Sequence changes in a nanobody designed against cyclic pyranopterin monophosphate synthase

The target is cyclic pyranopterin monophosphate synthase from Pelotomaculum thermopropionicum: MSGLTHLDERGQARMVEVGGKEATRREAVARGEVSMRPETLELILGGKVPKGEVFGVARVAGIMAAKKTPELIPLCHPLMLTGIDVQFRPDPERSRVEIEARVRTTGQTGVEMEALTAVTVAALAIYDMCKAVDREMVIGAVRLVHKSGGKSGVFERKGEEAWTEMQGTE

The starting binder is a 119-residue nanobody: EVQLVESGGGVVQPGGSLRLSCAASGSIFSRTTNYWYRQAAGIERELIATIFPFGVTLYVDSVKGRFTISRDNSENTMYLQMNSLRAEDTGLYYCAANRNRRSREDNYWGQGTLVTVSS

A model of the two together, with the target as the first chain:
């Protein structure tokens, strides 16, 4: 007998059953990055990208993606999300834009896929807006950083630095 | 090999101003991303200001609005104008330049100039 699984008795995909669980407050944080040439980063920061303000567009794209996660990840349960925050941190030393998404819900399952999807689509929006000037950008390091609120306890990824002062509190 | 030398550090009262200079032995600043870092006692070196080749600047929140990075390419010199200094600005200030942007290990570094903000 298998434990938690996305498979039924025939070995086929299924949604995990959650109907007997109590709703709790749940939060997840994901991060990722888009690496680019220094000239591309300079264009973003100087507001010189032809398609418009890059971080504003990417933020909205990430928020919309979090809401659409069950449409994209077929076995995820639909959830009523109560908060979605997408933040960007330029990193001139490594010529990248770091992305962080924080998603909250009150529900019967976690929001880690919503946070991961938000980061991924925000990164795609940065890529799309800048691809005319830099086709060599790399989206990478998409990962869960924090998860809380379920019976499995808190997850914290080791080695993650706090975003000092640059993230702000909201 | 390019050498960077900082100058202009000193002792200043809170609310005061200092201008730091970083002289390069060759013409590197116009072709590279240039940085100022600071290091307070017992704390890791912190990037505080960046200037890109075409003049776009980036600052950490703690210095934004008070510090201004600039450069004079004809003099091979980069500057940090520091206004409204606070006690927490005390530390060693380093300039750096990095053409590769792959890691901090590829930077050319100065040796630092000490800034002390005390009453």
């Amino acid at each position: 007998m298998s434990g938690l699984t996305h498979l039924d008795e025939r070995g086929q995909a299924r949604m995990v059953e959650v109907g007997g669980k109590e709703a709790t407050r749940r939060e997840a944080v994901a991060r990722g990055e888009v690496s680019m040439r220094p000239e591309t980063l300079e264009l973003i920061l100087g507001g010189k990208v032809p398609k418009g303000e890059v971080f504003g567009v990417a933020r909205v794209a990430g928020i919309m993606a979090a809401k659409k996660t069950p449409e994209l990840i077929p076995l995820c349960h639909p959830l009523m999300l109560t908060g979605i925050d997408v933040q960007f941190r330029p990193d001139p030393e490594r010529s990248r834009v770091e992305i962080e998404a924080r998603v909250r819900t009150t529900g019967q399952t976690g929001v880690e896929m919503e946070a991961l999807t938000a980061v991924t689509v925000a990164a795609l929006a940065i890529y799309d807006m800048c691809k005319a000037v830099d086709r060599e950008m790399v989206i990478g390091a998409v990962r869960l950083v924090h998860k809380s609120g379920g019976k499995s306890g808190v997850f914290e990824r080791k080695g993650e630095e706090a975003w000092t002062e640059m993230q702000g509190t909201e | 090999e390019v050498q960077l030398v900082e100058s202009g550090g000193g002792v200043v009262q809170p609310g005061g101003s200092l201008r730091l200079s970083c002289a390069a032995s060759g013409s590197i600043f116009s072709r590279t991303t240039n940085y100022w870092y600071r290091q307070a006692a017992g704390i890791e070196r912190e990037l505080i200001a960046t200037i890109f080749p075409f003049g776009v600047t980036l600052y950490v929140d703690s210095v934004k609005g008070r510090f201004t990075i600039s450069r004079d390419n004809s003099e091979n010199t980069m500057y940090l104008q520091m206004n409204s200094l606070r006690a927490e600005d005390t530390g060693l200030y380093y300039c750096a330049a990095n053409r590769n942007r792959r890691s901090r290990e590829d930077n050319y570094w100065g040796q630092g100039t000490l800034v002390t903000v005390s009453s």

The site combines a target helix carrying Leu41, Glu42 and Leu45 with a strand and loop carrying Pro90, Pro92 and Glu93. The binder's CDR2 lies across the helix and the prolines, while its Tyr37, Leu47 and Arg104 meet target Glu93. All structures and binding effects described here are computed, not measured.

Numbering is sequential along each chain rather than by an antibody scheme. Changed residues belong to the binder, and the residues they contact belong to the target. Each step is compared with the parent sequence, the best design up to that point.

The first step, Gly55Ala, alters a CDR2 residue whose backbone hydrogen-bonds to target Glu42. The variant is predicted to perform on par with the parent sequence and is not kept. Alanine retains the bond, which suggests that a methyl group fits here but adds little.

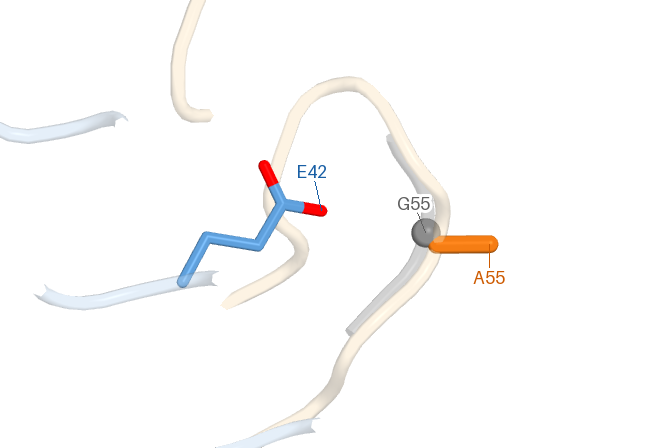
Gly55Ala beside target Glu42, with the old side chain gray, the new one orange and target residues blue. Here and below, any dashes link polar atoms that lie close in one sampled model; the discussion ignores those that don't recur across predictions.

Arg104Tyr replaces a CDR3 arginine that lies against target Glu93 and forms a salt bridge with it. Predicted affinity is essentially unchanged, and the parent sequence stays. Tyrosine rests against Glu93 and Arg94, so ring packing may compensate for the lost charge pair.

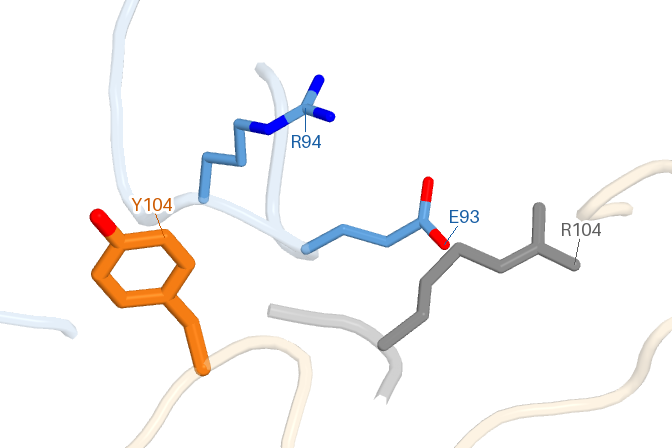
Arg104Tyr with target Glu93 and Arg94, the old binder overlaid on the new pose.

In Thr32Asn/Leu58Tyr/Arg101Pro, the threonine has no stable contact, the leucine covers target Leu45, Pro90 and Pro92, and the arginine grazes Pro38. The combination is expected to be neutral for binding and is set aside. Tyr58 keeps the leucine's partners and hydrogen-bonds to Glu170, while Pro101 settles against Pro38. Glu170 ends the target chain, where flexibility may limit the value of a contact.

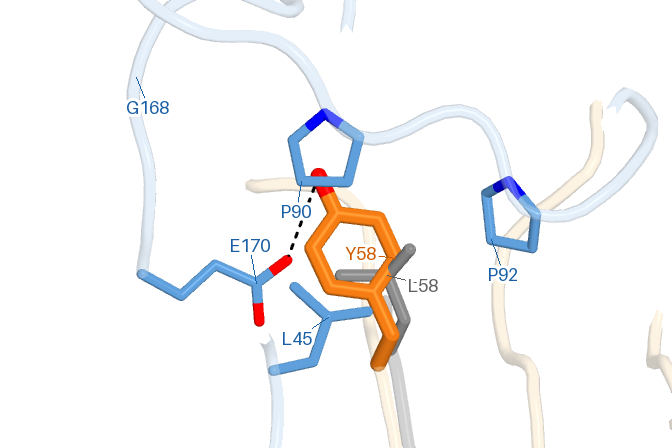
Leu58Tyr among target Leu45, Pro90, Pro92, Gly168 and Glu170.

Thr50Phe/Pro53Gln/Arg104Lys changes a CDR2 threonine resting on target Pro92, a proline at the edge of Glu42, and the arginine paired with Glu93. The variant is predicted to lose affinity and is dropped. Phe50 still meets Pro92 and Gln53 gains a backbone hydrogen bond to Glu42, but Lys104 forms no salt bridge and binder Leu58 leaves Pro90. Crowding by the new ring is one possible cause.

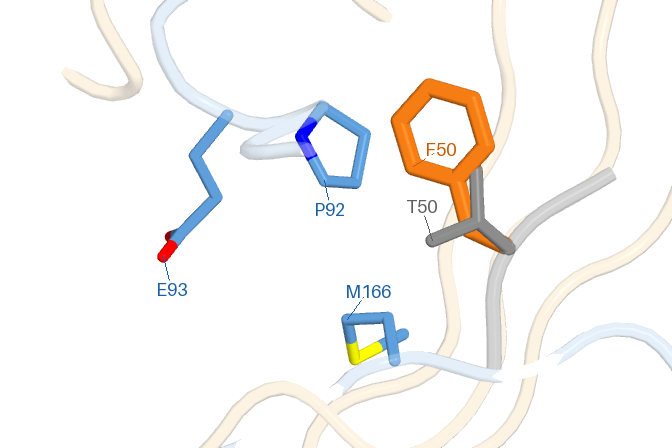
Thr50Phe with target Pro92, Glu93 and Met166.

The binder is next altered by Phe54Leu, at a CDR2 residue that lies against target Glu42 and hydrogen-bonds to it through the backbone. Its modelled grip tightens, and the variant becomes the parent sequence. Leucine makes the same contacts, so these do not explain the gain. A smaller aliphatic side chain may simply sit more comfortably beside the glutamate.

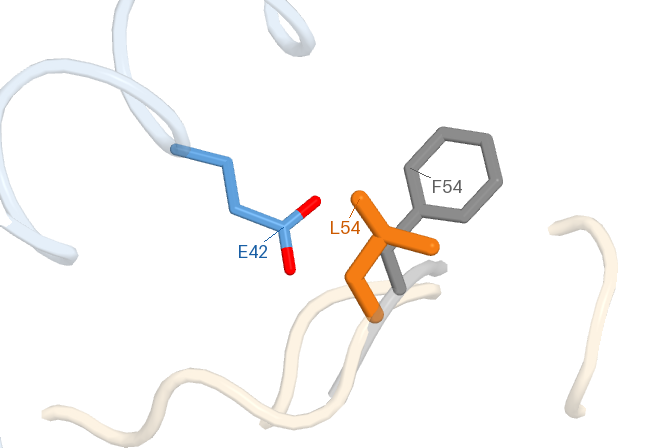
Phe54Leu beside target Glu42.

Thr50Ile changes only the threonine that rests on target Pro92. The variant is predicted to perform far worse than the parent sequence and is discarded. No reliable bound arrangement emerges. Isoleucine is larger and lacks the hydroxyl, so the position may need small size, polarity or both.

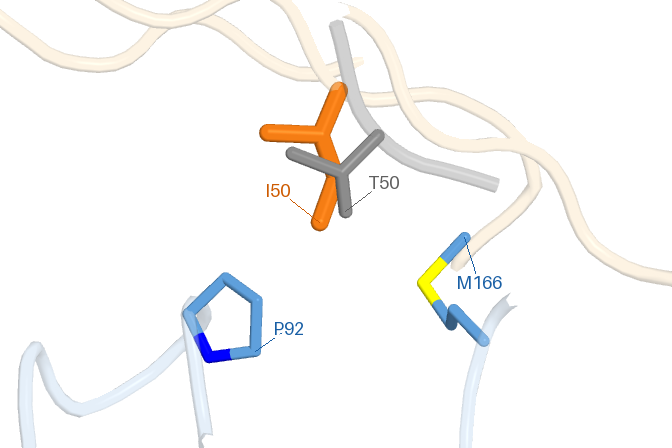
Thr50Ile with target Pro92 and Met166.

Phe52Arg/Gly55Ser/Tyr59Leu replaces the CDR2 ring spanning target Leu41, Glu42, Leu45 and Pro92, along with residues whose backbones bond to Glu42 and Gln167. Computed affinity turns out far lower, and the parent sequence stands. The binder can no longer be placed with confidence. Putting a charge into a largely hydrophobic patch is a plausible cause, although Phe52Arg is not tested alone.

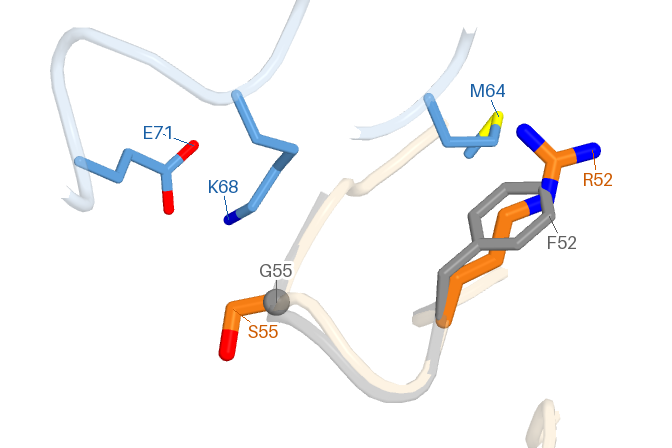
Phe52Arg and Gly55Ser with target Met64, Lys68 and Glu71, the old binder overlaid on the new pose.

Val56Tyr enlarges a CDR2 residue that touches target Glu42, Leu45 and Gly46 and bonds to Glu42 through its backbone. The change is expected to be slightly detrimental to binding and is not adopted. Tyrosine preserves those contacts, reaches Gly168 and hydrogen-bonds to the Leu45 backbone. Elsewhere, binder Arg101 loses a salt bridge to target Glu39 and binder Arg104 leaves Glu93, so accommodating the ring may cost more than it returns.

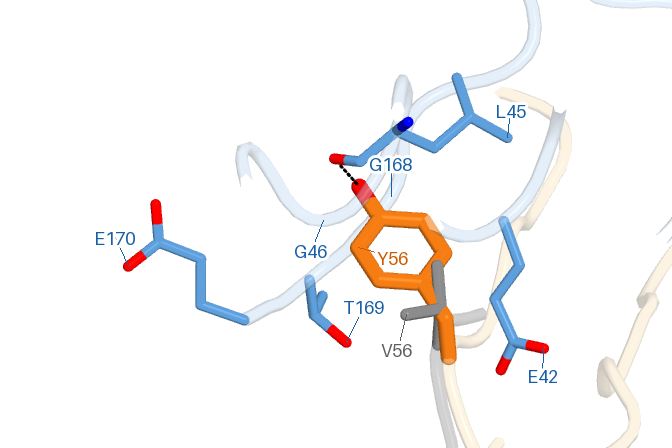
Val56Tyr with target Glu42, Leu45, Gly46 and Gly168 to Glu170.

Pro53His/Leu54Tyr/Gly55Tyr rebuilds the turn around target Glu42, which the proline brushes and the other two hold by backbone hydrogen bonds. The variant is predicted to lose affinity and is not kept. The new residues all bond to Glu42 through the backbone, but the binder shifts and its Phe52 comes off target Pro92. The added bulk probably disturbs how the loop seats.

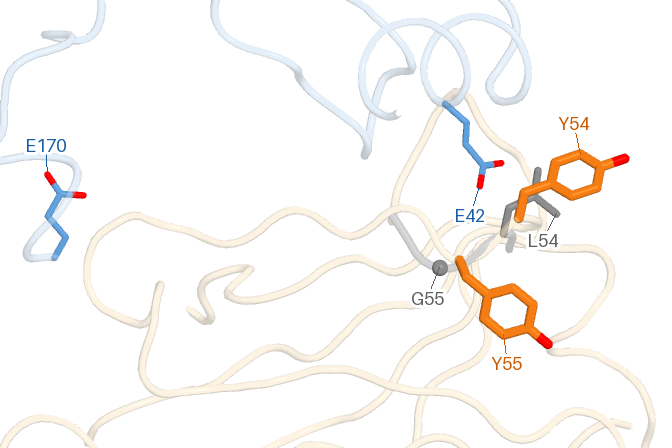
Leu54Tyr and Gly55Tyr with target Glu42 and Glu170.

Tyr35Val/Leu54Lys/Arg102Tyr alters a CDR1 tyrosine lying on target Pro92, the leucine at Glu42, and a CDR3 arginine without a regular partner. The modelled grip loosens greatly, and the changes are rejected. Lys54 keeps the Glu42 contacts, and Tyr102 meets Arg37 and hydrogen-bonds to Glu136. However, Val35 makes no lasting contact, binder Phe52 leaves Pro92, and binder Tyr37 and Leu47 leave Glu93. This retreat from the target loop may account for the loss.

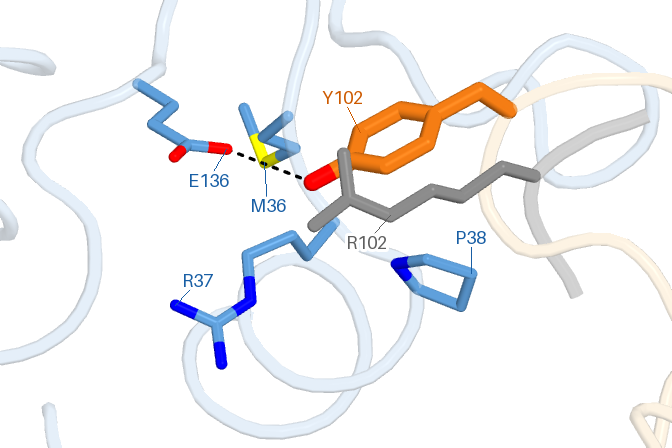
Arg102Tyr with target Met36, Arg37, Pro38 and Glu136.

In Thr32Asn/Leu58Tyr/Asn98Arg, only the leucine has stable contacts beforehand, with target Pro90, Pro92, Met166 and Gly168. The variant is predicted to perform slightly better and becomes the parent sequence. Tyr58 exchanges Met166 for Leu45, Arg98 in CDR3 hydrogen-bonds to the Glu93 backbone, and Asn32 stays off the target. The first two changes appeared earlier in a neutral combination, which hints at a role for Arg98, but the backgrounds differ.

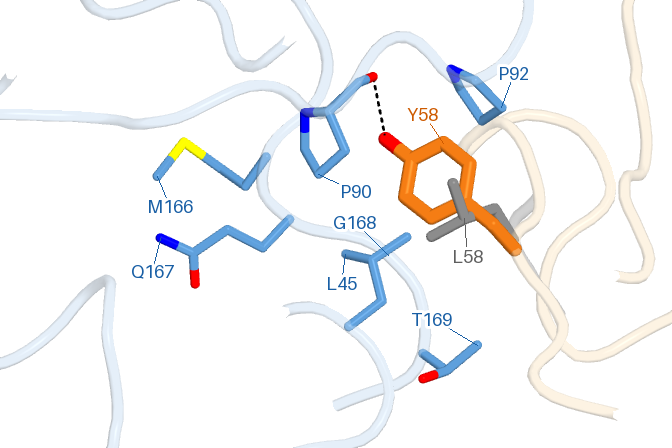
Leu58Tyr with target Leu45, Pro90, Pro92 and Met166 to Thr169.

Thr50Trp/Phe52Ala/Thr57Tyr changes the threonine on target Pro92, the ring linking Pro92 to the helix, and a CDR2 threonine with no steady partner. Predicted affinity is far lower, so the parent sequence remains. The complex is too uncertain to assign contacts. Bulk at position 50 and loss of the ring at 52 could each contribute.

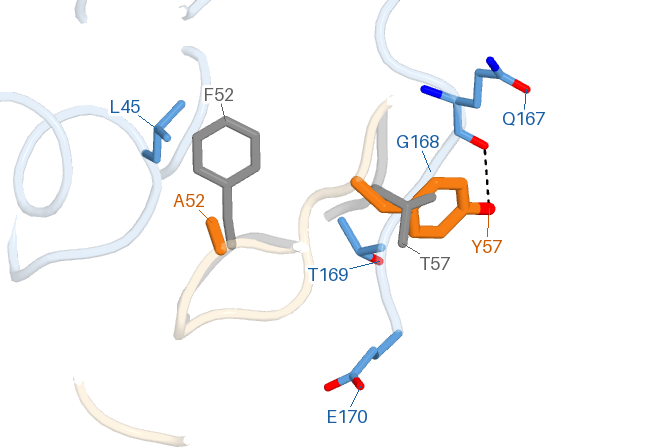
Thr57Tyr and Phe52Ala with target Leu45 and Gln167 to Glu170, the old binder overlaid on the new pose.

Pro53His/Thr57Tyr/Tyr58Val replaces two residues with little or no contact and the tyrosine covering target Leu45, Pro90, Pro92 and Gly168. The set is expected to be strongly detrimental to binding and is discarded. His53 and Tyr57 only skim Glu42 and Glu170, respectively, and Val58 retains just Leu45. Valine appears too short to reach the prolines that leucine and tyrosine both cover, though the other changes may share responsibility.

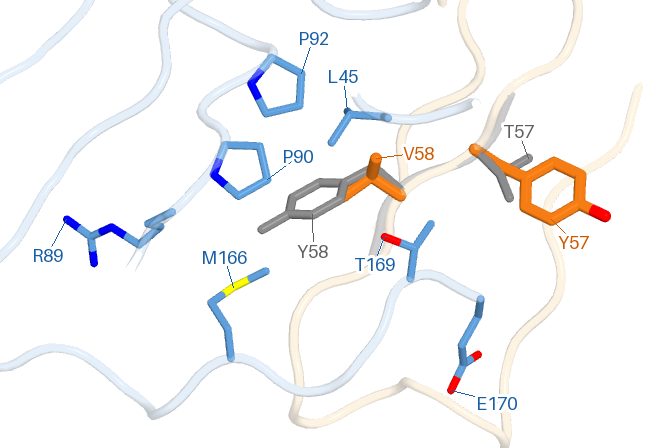
Tyr58Val and Thr57Tyr with target residues including Leu45, Pro90, Pro92 and Glu170.

Thr33Pro/Val56Thr/Asn107His involves a CDR1 threonine grazing target Pro38, the valine on Glu42, Leu45 and Gly46, and a CDR3 asparagine without stable contact. The variant is predicted to keep about the same affinity and is not carried forward. Pro33 lies against Pro38, His107 brushes Glu93, and Thr56 adds a hydrogen bond to Glu42 while giving up Gly46. These small differences may cancel.

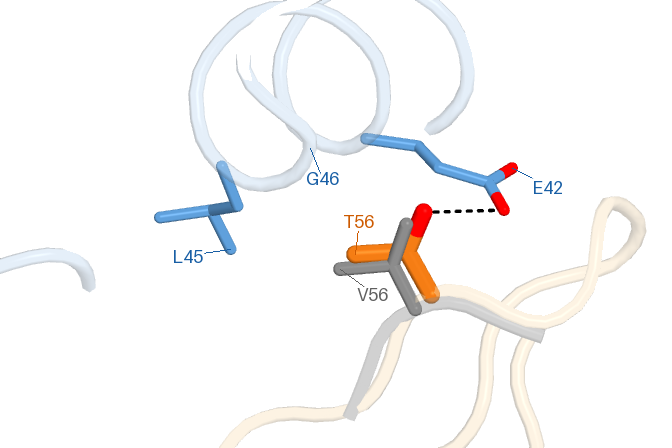
Val56Thr with target Glu42, Leu45 and Gly46.

The binder is then altered by Glu105Leu, at a CDR3 position with no persistent target contact. Its modelled grip loosens slightly, and the change is dropped. Leucine finds no partner either, but binder Arg101 loses its packing and salt bridge with target Glu39, suggesting an indirect effect through loop shape.

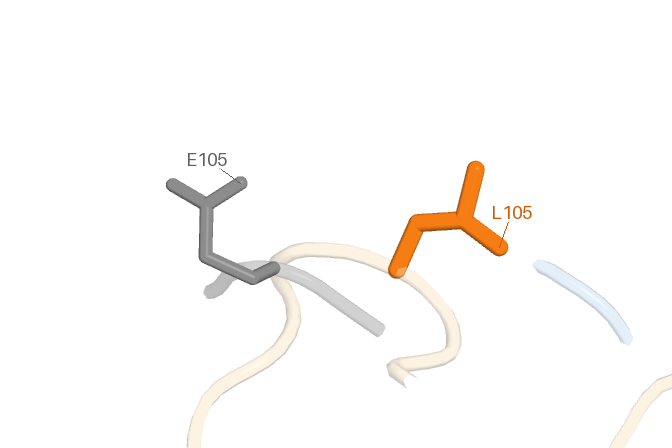
Glu105Leu, the old binder overlaid on the new pose, with no target residue near enough to draw.

In Thr33Val/Arg104Pro/Glu105Gly, the threonine grazes target Pro38, and neither CDR3 residue has a stable contact in the parent sequence. The variant is predicted to perform better and is adopted. Pro104 rests against target Arg94, Val33 still only grazes Pro38, and Gly105 has no regular partner. Removing a positive charge near Arg94 and reshaping the loop may both help, but Arg104Tyr also removed that charge without benefit, and no single change can be credited.

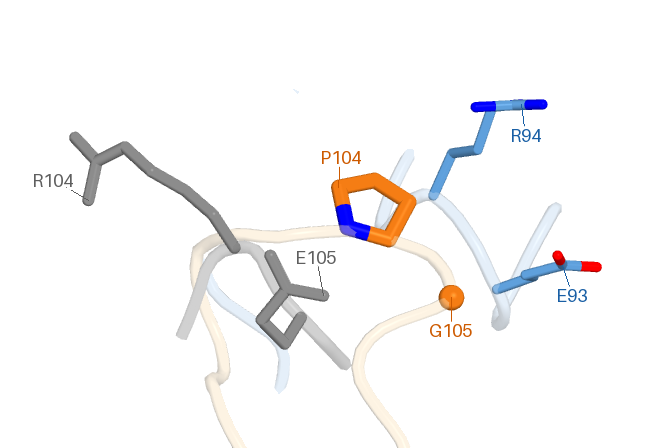
Arg104Pro and Glu105Gly with target Glu93 and Arg94, the old binder overlaid on the new pose.

The best design overall carries Thr32Asn/Thr33Val/Phe54Leu/Leu58Tyr/Asn98Arg/Arg104Pro/Glu105Gly. It is predicted to bind far better than the starting nanobody, with a confidently modelled interface. Its sequence is: EVQLVESGGGVVQPGGSLRLSCAASGSIFSRNVNYWYRQAAGIERELIATIFPLGVTYYVDSVKGRFTISRDNSENTMYLQMNSLRAEDTGLYYCAARRNRRSPGDNYWGQGTLVTVSS

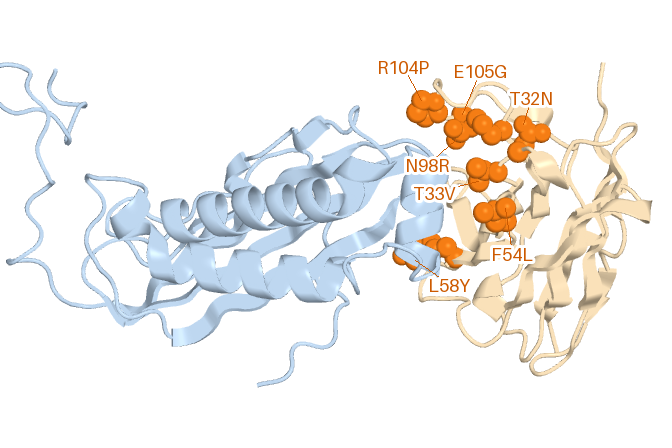
The whole final complex, with the target pale blue, the binder pale orange and side chains that differ from the start as orange spheres.

For this target, the predictions favor an interface carried by CDR2. Binder Phe52 bridges the target helix and Pro92, the small polar Thr50 and aromatic Tyr35 also rest on Pro92, and position 58 is best long enough to reach Pro90 and Pro92, as tyrosine and leucine are. The backbone of binder residues 54 to 56 holds target Glu42, with leucine preferred at 54 and compact residues at 55 and 56. Around this core, binder Tyr37 and Arg98 engage target Glu93, binder Arg101 pairs with target Glu39, and binder Pro104, followed by glycine, meets target Arg94, although their separate contributions are unresolved.

The predictions disfavor larger hydrophobic residues at binder position 50. On the less direct evidence of combined changes, they also argue against removing the rings at 35 and 52, shortening 58 to valine, or filling the 53 to 55 turn with aromatic residues. Extra contacts with the target's C-terminal tail bring no consistent predicted gain, so coverage of target Leu45 and Pro92 and the backbone bonds to Glu42 take priority.